# Fitting a nanobody to a DUF2769 domain-containing protein

A surface that mixes greasy side chains, charges and exposed loop backbone poses a chemical problem: a binder must cover the nonpolar parts without stripping water from polar groups it cannot pair. Our target, a DUF2769 domain-containing protein from Methanosarcinales, offers such a surface, and our binder is a nanobody.

Target sequence: MILKTVIKIDEEILKKVNCKKNLSCLSGTDICKVELCIDGKIHFIKCINLEPCHHRISFGYSFICKCPVRKELFNKYKI

Starting nanobody: DVQLQASGGGSVQAGGSLRLSCVASQNIDDFYNMGWYRQVPGSQRERVALIINSYKAYAGSVEGRFTISRDNAKNSIYLQMNNLKPEDSAVYYCRANNYNSYWGQGTQVTVSS

The two are predicted to dock like this:
């Protein structure tokens, strides 16, 4: 028997997300990677594309992502 | 060992339609997103469409003309391309992402004026 991990983003989260970048940070060359997560709630990210995103918040010398899709993907699958 | 096979390209007159297909070698529920990209020689691949569950997004240049869809029973995604323009001529690639990123081989679309 081969066990597979199904990667699925919650449909209700997808319905509510308002992303002006069409979730481009999840689709290849524009990936924002979570580098540090505190208590599953605070997700510090590093992005290849540094253009402003209303879900990306400056915090000292780092950035925090508040996007519910990015957070779920990391919390459930470490992606 | 993930295989993505894109097909359905061809030649068409401007204003015409084509439907691209991409068949995956495994259940497409195993990918958190899939999409279509296109490339003309000498340029970078351009993102055309993205699908995550029911969420769909399009490049501005194709919005209103192209529709991405998914059929889980056939392990396939599709790109319905309507009102085609010469600038839509490109090699079209499908892509799927999970812990890794996978690309299909591509299918040529040529639109004549």
């Amino acid at each position: 028997m081969i066990l597979k991990t199904v990667i699925k983003i919650d449909e209700e989260i997808l319905k509510k997300v308002n992303c002006k970048k069409n979730l481009s940070c999840l689709s290849g060359t524009d990936i924002c990677k979570v580098e540090l997560c505190i208590d599953g709630k605070i997700h510090f990210i590093k992005c290849i594309n540094l253009e402003p995103c209303h879900h990306r918040i400056s915090f000292g010398y780092s950035f925090i992502c508040k996007c519910p899709v990015r957070k779920e993907l990391f919390n459930k699958y470490k992606i | 060992d993930v295989q993505l096979q894109a097909s359905g390209g061809g030649s068409v007159q401007a204003g015409g339609s084509l439907r691209l297909s991409c068949v995956a070698s495994q259940n497409i529920d195993d990918f958190y997103n899939m999409g279509w990209y296109r490339q003309v020689p000498g340029s970078q691949r351009e993102r055309v469409a993205l699908i995550i569950n029911s969420y769909k997004a399009y490049a501005g240049s194709v919005e209103g003309r192209f529709t991405i869809s998914r059929d889980n029973a056939k392990n396939s995604i599709y790109l319905q391309m309507n009102n085609l323009k010469p600038e839509d001529s490109a090699v079209y690639y499908c892509r799927a992402n999970n812990y890794n990123s996978y690309w299909g081989q591509g299918t040529q679309v040529t639109v004549s004026s």

Residues are numbered sequentially along each chain, not by an antibody scheme. Every structure and outcome here is a computed prediction, not a laboratory measurement. The starting nanobody, our first lead, has no reliably modelled binding position.

## Design 1: Leu50Val/Ile52Glu/Ser54Ala

In our computational screen, Leu50Val/Ile52Glu/Ser54Ala is predicted to weaken binding. These CDR2 replacements shorten a nonpolar side chain, add a charge and remove a hydroxyl. Neither version docks convincingly, so contacts cannot explain the loss. We keep the starting sequence.

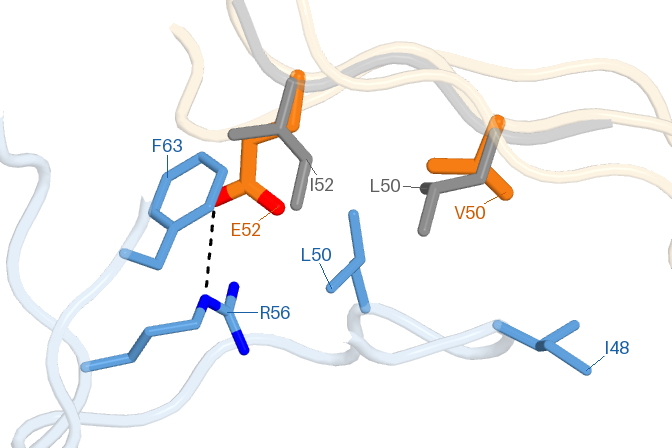
Ile52Glu and Leu50Val near target Ile48, Leu50, Arg56 and Phe63, with the old binder laid onto the new pose (old side chains gray, new orange, target residues blue). Throughout, dashed lines are the polar contacts of just the one model drawn; the discussion ignores those that don't recur across predictions.

## Design 2: Asp29Tyr/Asn53Gln

The predicted outcome of Asp29Tyr/Asn53Gln is improved engagement of the target. A defined complex now emerges. In CDR2, Gln53 lies against target Lys8, Ile9 and Leu14, and hydrogen bonds to Glu11 and the Ile9 backbone. Its extra methylene plausibly brings the amide within reach of both partners. Tyr29, in CDR1, only grazes target Val6 and Ile7. This comparison cannot separate the replacements, and both enter the current lead.

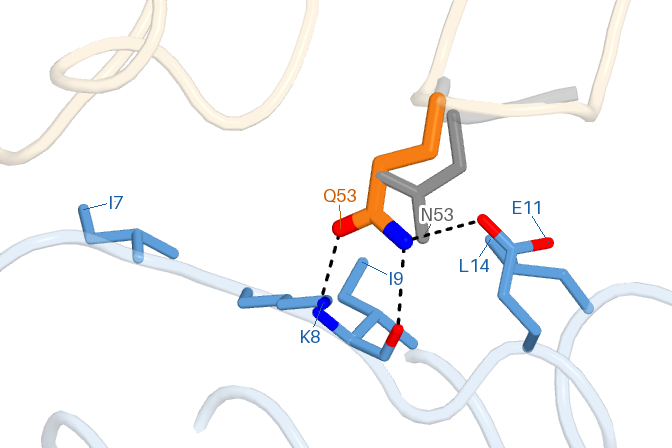
Asn53Gln beside target Ile7, Lys8, Ile9, Glu11 and Leu14.

## Design 3: Tyr55Thr

The complex bearing Tyr55Thr is likely far looser than with the current lead. The CDR2 tyrosine covers a nonpolar patch of target Leu14, Val17 and Leu23. With threonine, no dependable pose remains, perhaps because the short side chain cannot span that patch in this arrangement. Tyr55 stays.

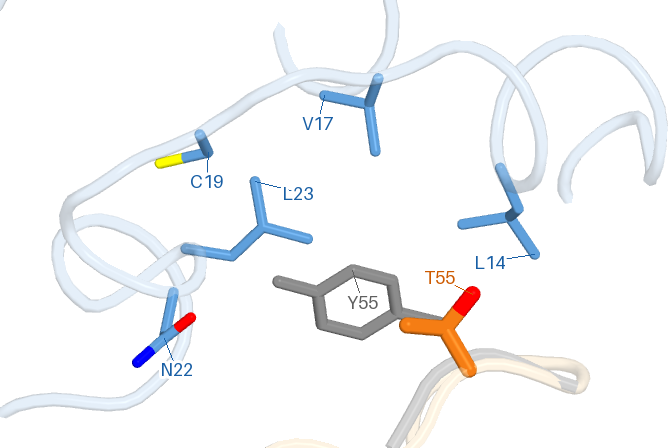
Tyr55Thr laid onto the earlier pose, near target Leu14, Val17, Asn22 and Leu23.

## Design 4: Ala57Leu

The binder with Ala57Leu is expected to bind less avidly than the current lead. Ala57, in CDR2, rests against target Asn22. With leucine the placement becomes uncertain, suggesting little room for bulk beside this polar residue. We retain alanine.

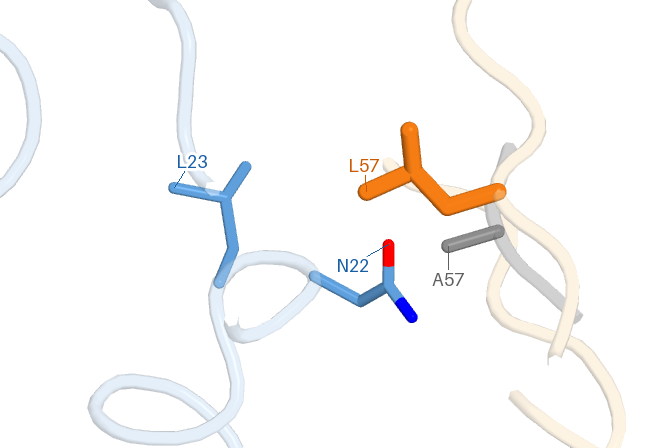
Ala57Leu next to target Asn22 and Leu23.

## Design 5: Tyr55Ile

Per the model, binding after Tyr55Ile moves sharply downward. Isoleucine should suit the chemistry of target Leu14, Val17 and Leu23, which tyrosine covers, yet the complex loses definition. Hydrophobicity alone appears insufficient, and the lead stands.

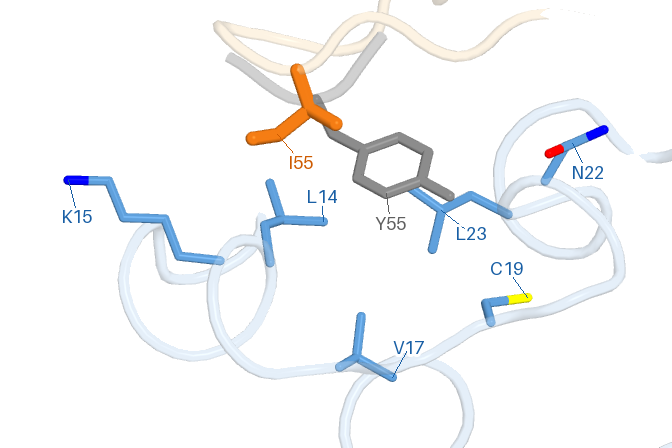
Tyr55Ile facing target Leu14, Val17, Asn22 and Leu23.

## Design 6: Gln26Glu/Ser54His

Our screen predicts that Gln26Glu/Ser54His greatly weakens binding. In the lead, CDR1's Gln26 brushes target Lys4, while Ser54 hydrogen bonds to target Glu11. The variant has no settled position. A bulky imidazole may fail to reproduce serine's bond, though either replacement could be responsible. Both are dropped.

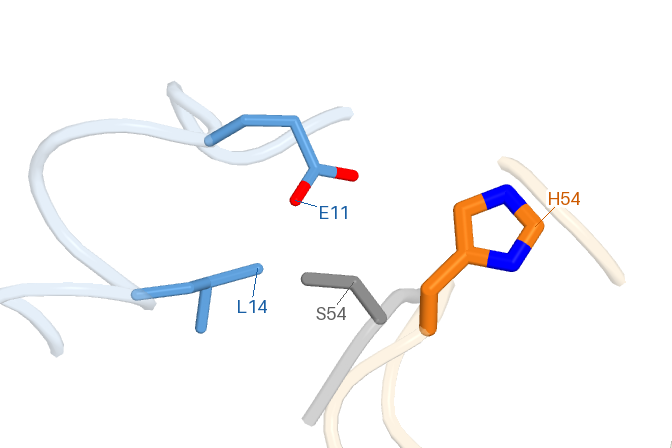
Ser54His laid onto the earlier pose, beside target Glu11 and Leu14.

## Design 7: Tyr55Phe/Tyr99Arg

For Tyr55Phe/Tyr99Arg, the computed outcome is a large loss of engagement. Phenylalanine keeps the ring that covered target Leu14, Val17 and Leu23 but lacks the hydroxyl. Arginine puts a charge where CDR3's Tyr99 contacted target Ile7, Tyr77 and Ile79 and hydrogen bonded to the Tyr77 backbone. That more drastic change is a plausible but unproven reason the model can no longer place the binder. Both tyrosines stay.

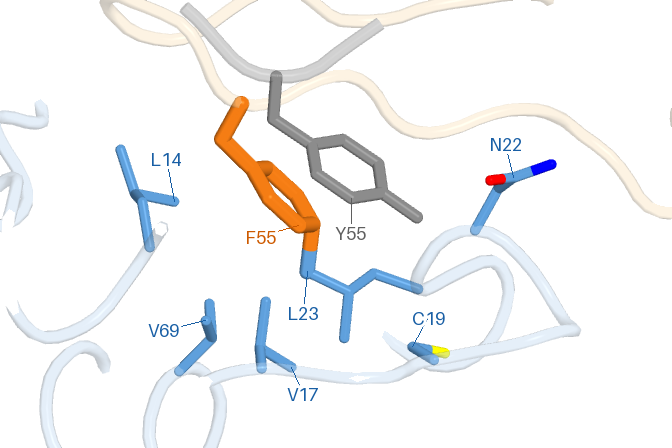
Tyr55Phe near target Leu14, Val17, Leu23 and Val69.

## Design 8: Asn98Val

With Asn98Val, the modelled complex is likely much looser than the lead's. Asn98 only skims target Ile7 and Ile79, so its contacts do not explain why valine leaves the pose unresolved. Asparagine may support the shape of CDR3, and we keep it.

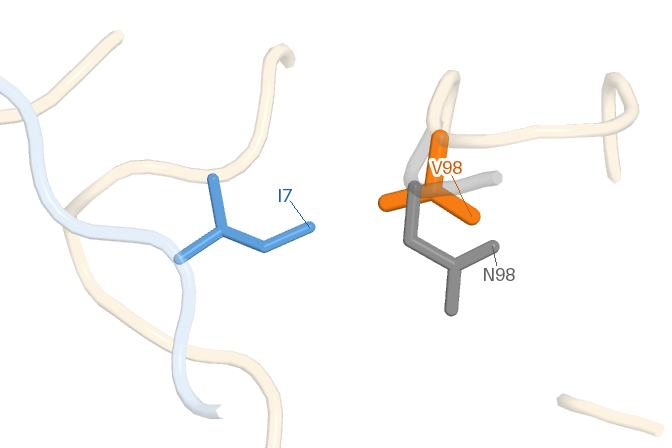
Asn98Val laid onto the earlier pose, near target Ile7.

## Design 9: Leu50Ile/Ser54Asn

The binder with Leu50Ile/Ser54Asn is predicted to bind far less avidly. Leu50 sits against target Ser27 and Ser54 bonds to target Glu11, whereas the variant finds no convincing fit. Even conservative replacements alter branching and reach, and either might matter here. Neither is kept.

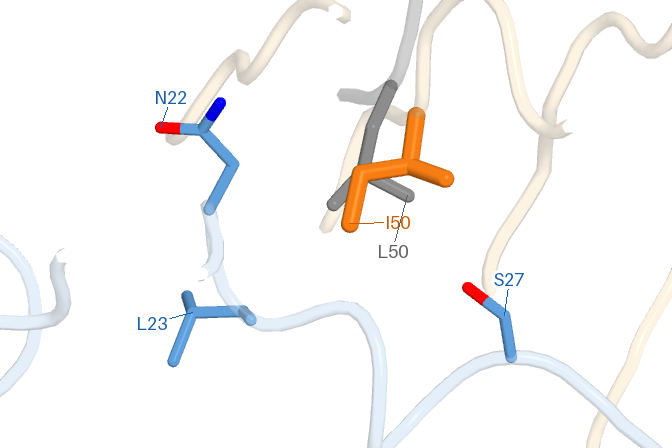
Leu50Ile beside target Asn22, Leu23 and Ser27.

## Design 10: Tyr29Asp

Per the model, binding after Tyr29Asp moves upward. Tyrosine made only glancing contact with target Val6 and Ile7. The restored aspartate forms a salt bridge with target Lys8, and its backbone hydrogen bonds to that of Ile7. Elsewhere, binder Asn97 gains a bond to the target's Ser27 backbone, while binder Tyr99 leaves Ile7.

This becomes the current lead. It differs from the start only by Asn53Gln, so the glutamine alone is enough for a predicted gain.

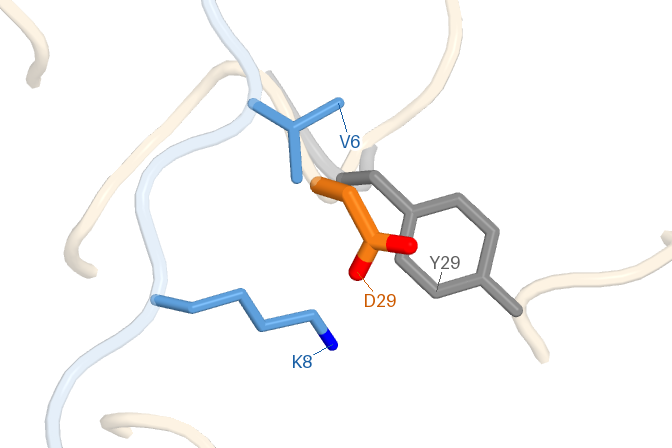
Tyr29Asp beside target Val6 and Lys8.

## Design 11: Asn33Glu

In our screen, Asn33Glu is predicted to leave binding about unchanged. This CDR1 position trades a hydrogen bond to the target's Leu26 backbone for packing on Ser27. Binder Arg47 shifts from target Asn22 to Ser24 and binder Ile52 gains target Leu23, but Asp29 loses its backbone bond. Gains and losses seem to cancel, and Asn33 stays.

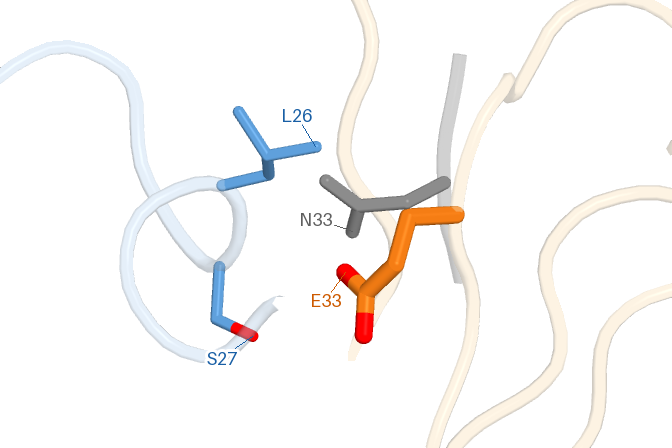
Asn33Glu next to target Leu26 and Ser27.

## Design 12: Ala57Lys/Ser101Gly

The predicted result of Ala57Lys/Ser101Gly is a large loss of engagement. Ala57 rested on target Asn22, and CDR3's Ser101 lightly touched target Thr29. The variant cannot be placed reliably. Lysine may crowd Asn22, as we suspected of leucine, although glycine could also loosen CDR3. We discard both.

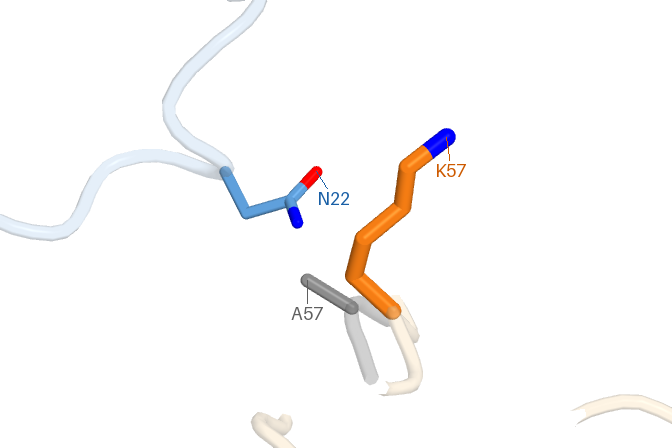
Ala57Lys beside target Asn22.

## Design 13: Asp30Tyr/Arg95His

The complex bearing Asp30Tyr/Arg95His is likely tighter than with the current lead. In CDR1, Asp30 met only target Lys4, while tyrosine's broad ring lies along Lys4, Thr5 and Val6. In CDR3, Arg95's bond to the target's Ser27 backbone gives way to histidine packing on Gly28.

Nearby, binder Asn97 switches its backbone partner from target Ser27 to Gly28, and framework Tyr37 and Trp103 gain hydrogen bonds to the Gly28 backbone and Thr29, respectively. The shorter histidine may let this loop settle closer. The pair shares the credit and enters the lead.

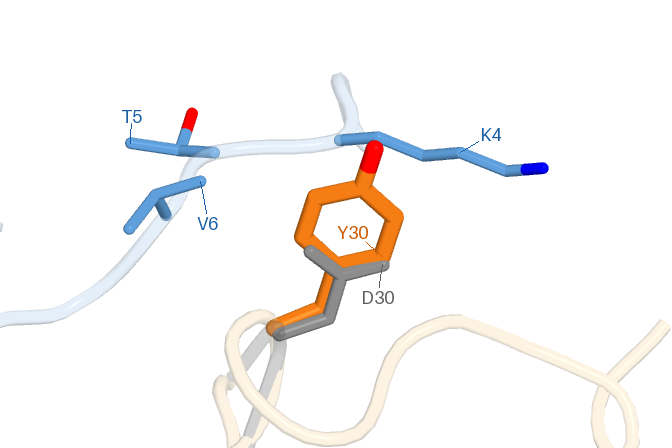
Asp30Tyr along target Lys4, Thr5 and Val6.

## Design 14: Gln53Phe

With Gln53Phe, the binder is expected to hold the target less avidly. Phenylalanine still contacts target Ile9 and Leu14 and adds Val69, but cannot make glutamine's bonds to Glu11 and the Ile9 backbone. Binder Asp29 also loses its backbone bond. Extra nonpolar contact apparently cannot repay these losses, so Gln53 stays.

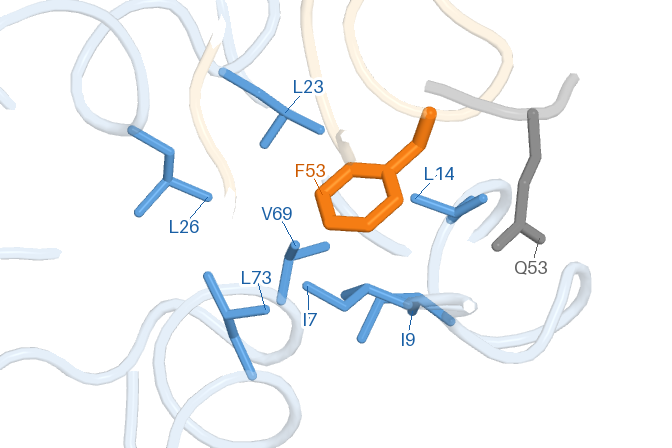
Gln53Phe among target Ile9, Leu14, Leu23, Val69 and Leu73.

## Design 15: Tyr55Thr/Ser101Gly

Modelled binding after Tyr55Thr/Ser101Gly moves downward. Where tyrosine covered target Leu14, Val17 and Leu23, threonine merely grazes Leu14. Gly101 gives up serine's faint contacts with target Gly28 and Thr29. Binder Arg47 and Ile52 shift toward target Ser24 and Leu23, seemingly without compensating. The lead is unchanged.

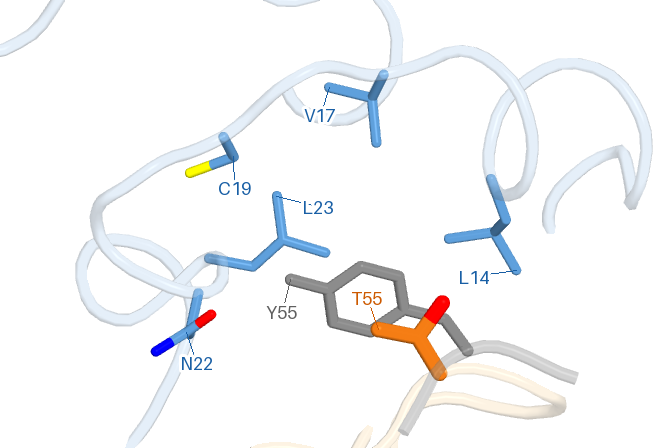
Tyr55Thr near target Leu14, Val17, Asn22 and Leu23.

## Design 16: Asn33Glu/Ala57Gly

Our screen predicts essentially unchanged binding for Asn33Glu/Ala57Gly. Glu33 exchanges the bond to the target's Leu26 backbone for packing and a hydrogen bond at Ser27, which binder Tyr37 also bonds to. Gly57 retains only slight contact with target Asn22, which binder Tyr55 now reaches and Arg47 releases. The exchange appears even, and we keep the lead.

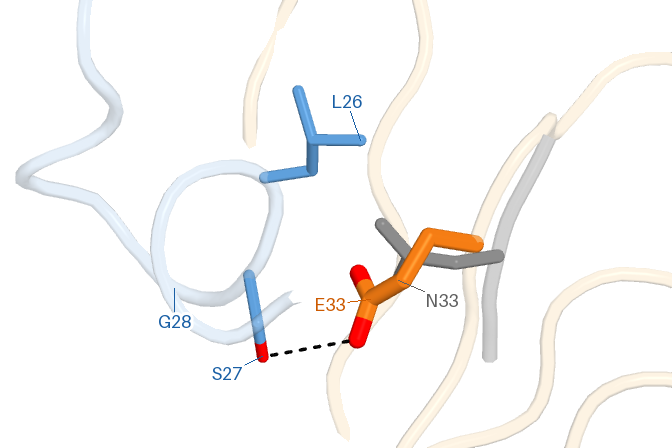
Asn33Glu beside target Leu26, Ser27 and Gly28.

## Design 17: Asn33Glu/Tyr55Thr/Ala57Gly

The predicted outcome of Asn33Glu/Tyr55Thr/Ala57Gly is improved engagement. Glu33 again leaves the target's Leu26 backbone to bond with Ser27, and Gly57 only skims Asn22. Thr55 gives up tyrosine's contacts with target Leu14 and Val17 and nestles against Asn22 and Leu23, while binder Arg47 and Leu50 gain target Ser24.

Threonine is the only difference from Design 16, so it helps here despite the losses in Designs 3 and 15. Removing the Ala57 methyl may open room beside Asn22, or Glu33 may reposition the target loop. All three replacements are kept.

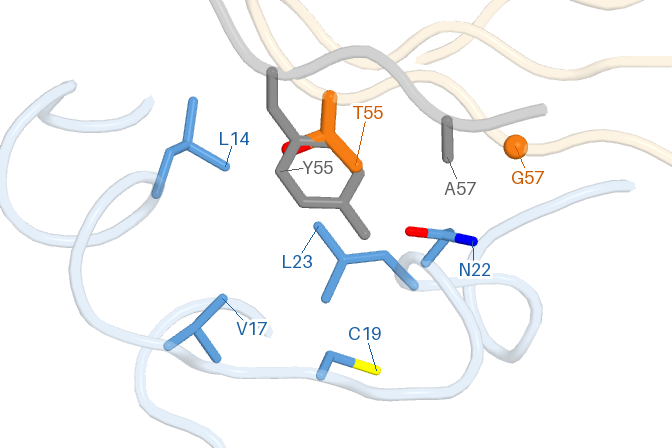
Tyr55Thr and Ala57Gly near target Leu14, Val17, Asn22 and Leu23.

## The resulting nanobody

Design 17 is the best overall, with a confidently modelled interface and far better predicted binding than the start. It carries Asp30Tyr/Asn33Glu/Asn53Gln/Tyr55Thr/Ala57Gly/Arg95His.

Final sequence: DVQLQASGGGSVQAGGSLRLSCVASQNIDYFYEMGWYRQVPGSQRERVALIIQSTKGYAGSVEGRFTISRDNAKNSIYLQMNNLKPEDSAVYYCHANNYNSYWGQGTQVTVSS

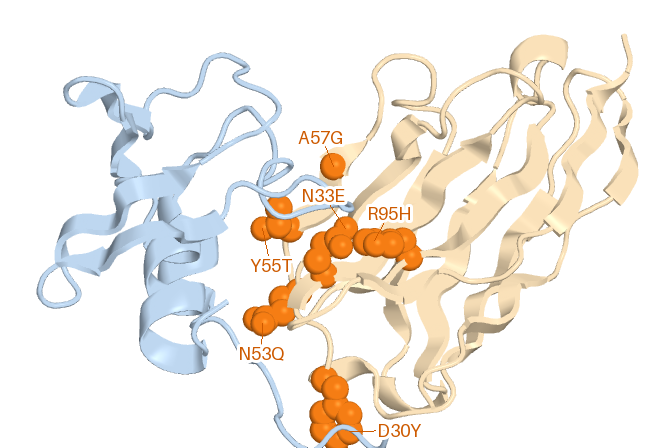
The final complex, with the target pale blue, the binder pale orange and side chains that differ from the start as orange spheres.

## What this target wants from a binder

The predictions favor a polar anchor at target Ile9 and Glu11: Gln53 bonds to both, and Ser54 adds a bond to Glu11. Along the target's N-terminal stretch, they favor Asp29 pairing backbones with Ile7 and Tyr30 covering Lys4 to Val6. The binder's aromatic Tyr32 and Tyr99 cover nonpolar surface around target Leu73, Tyr77 and Ile79 while bonding to backbone.

The target loop from Asn22 to Thr29 appears to prefer close packing and hydrogen bonds. Binder Glu33, Tyr37 and Asn97 supply the bonds, while Arg47, Leu50, Ile52, Thr55, His95 and Trp103 supply the packing.

The predictions argue against bulk at binder position 57, a purely nonpolar ring at 53 and valine at 98. They also caution against changing Ser54 or Tyr99, though neither was replaced alone. At position 55, they favor tyrosine unless threonine arrives together with Glu33 and Gly57, so a replacement is best judged alongside its neighbors.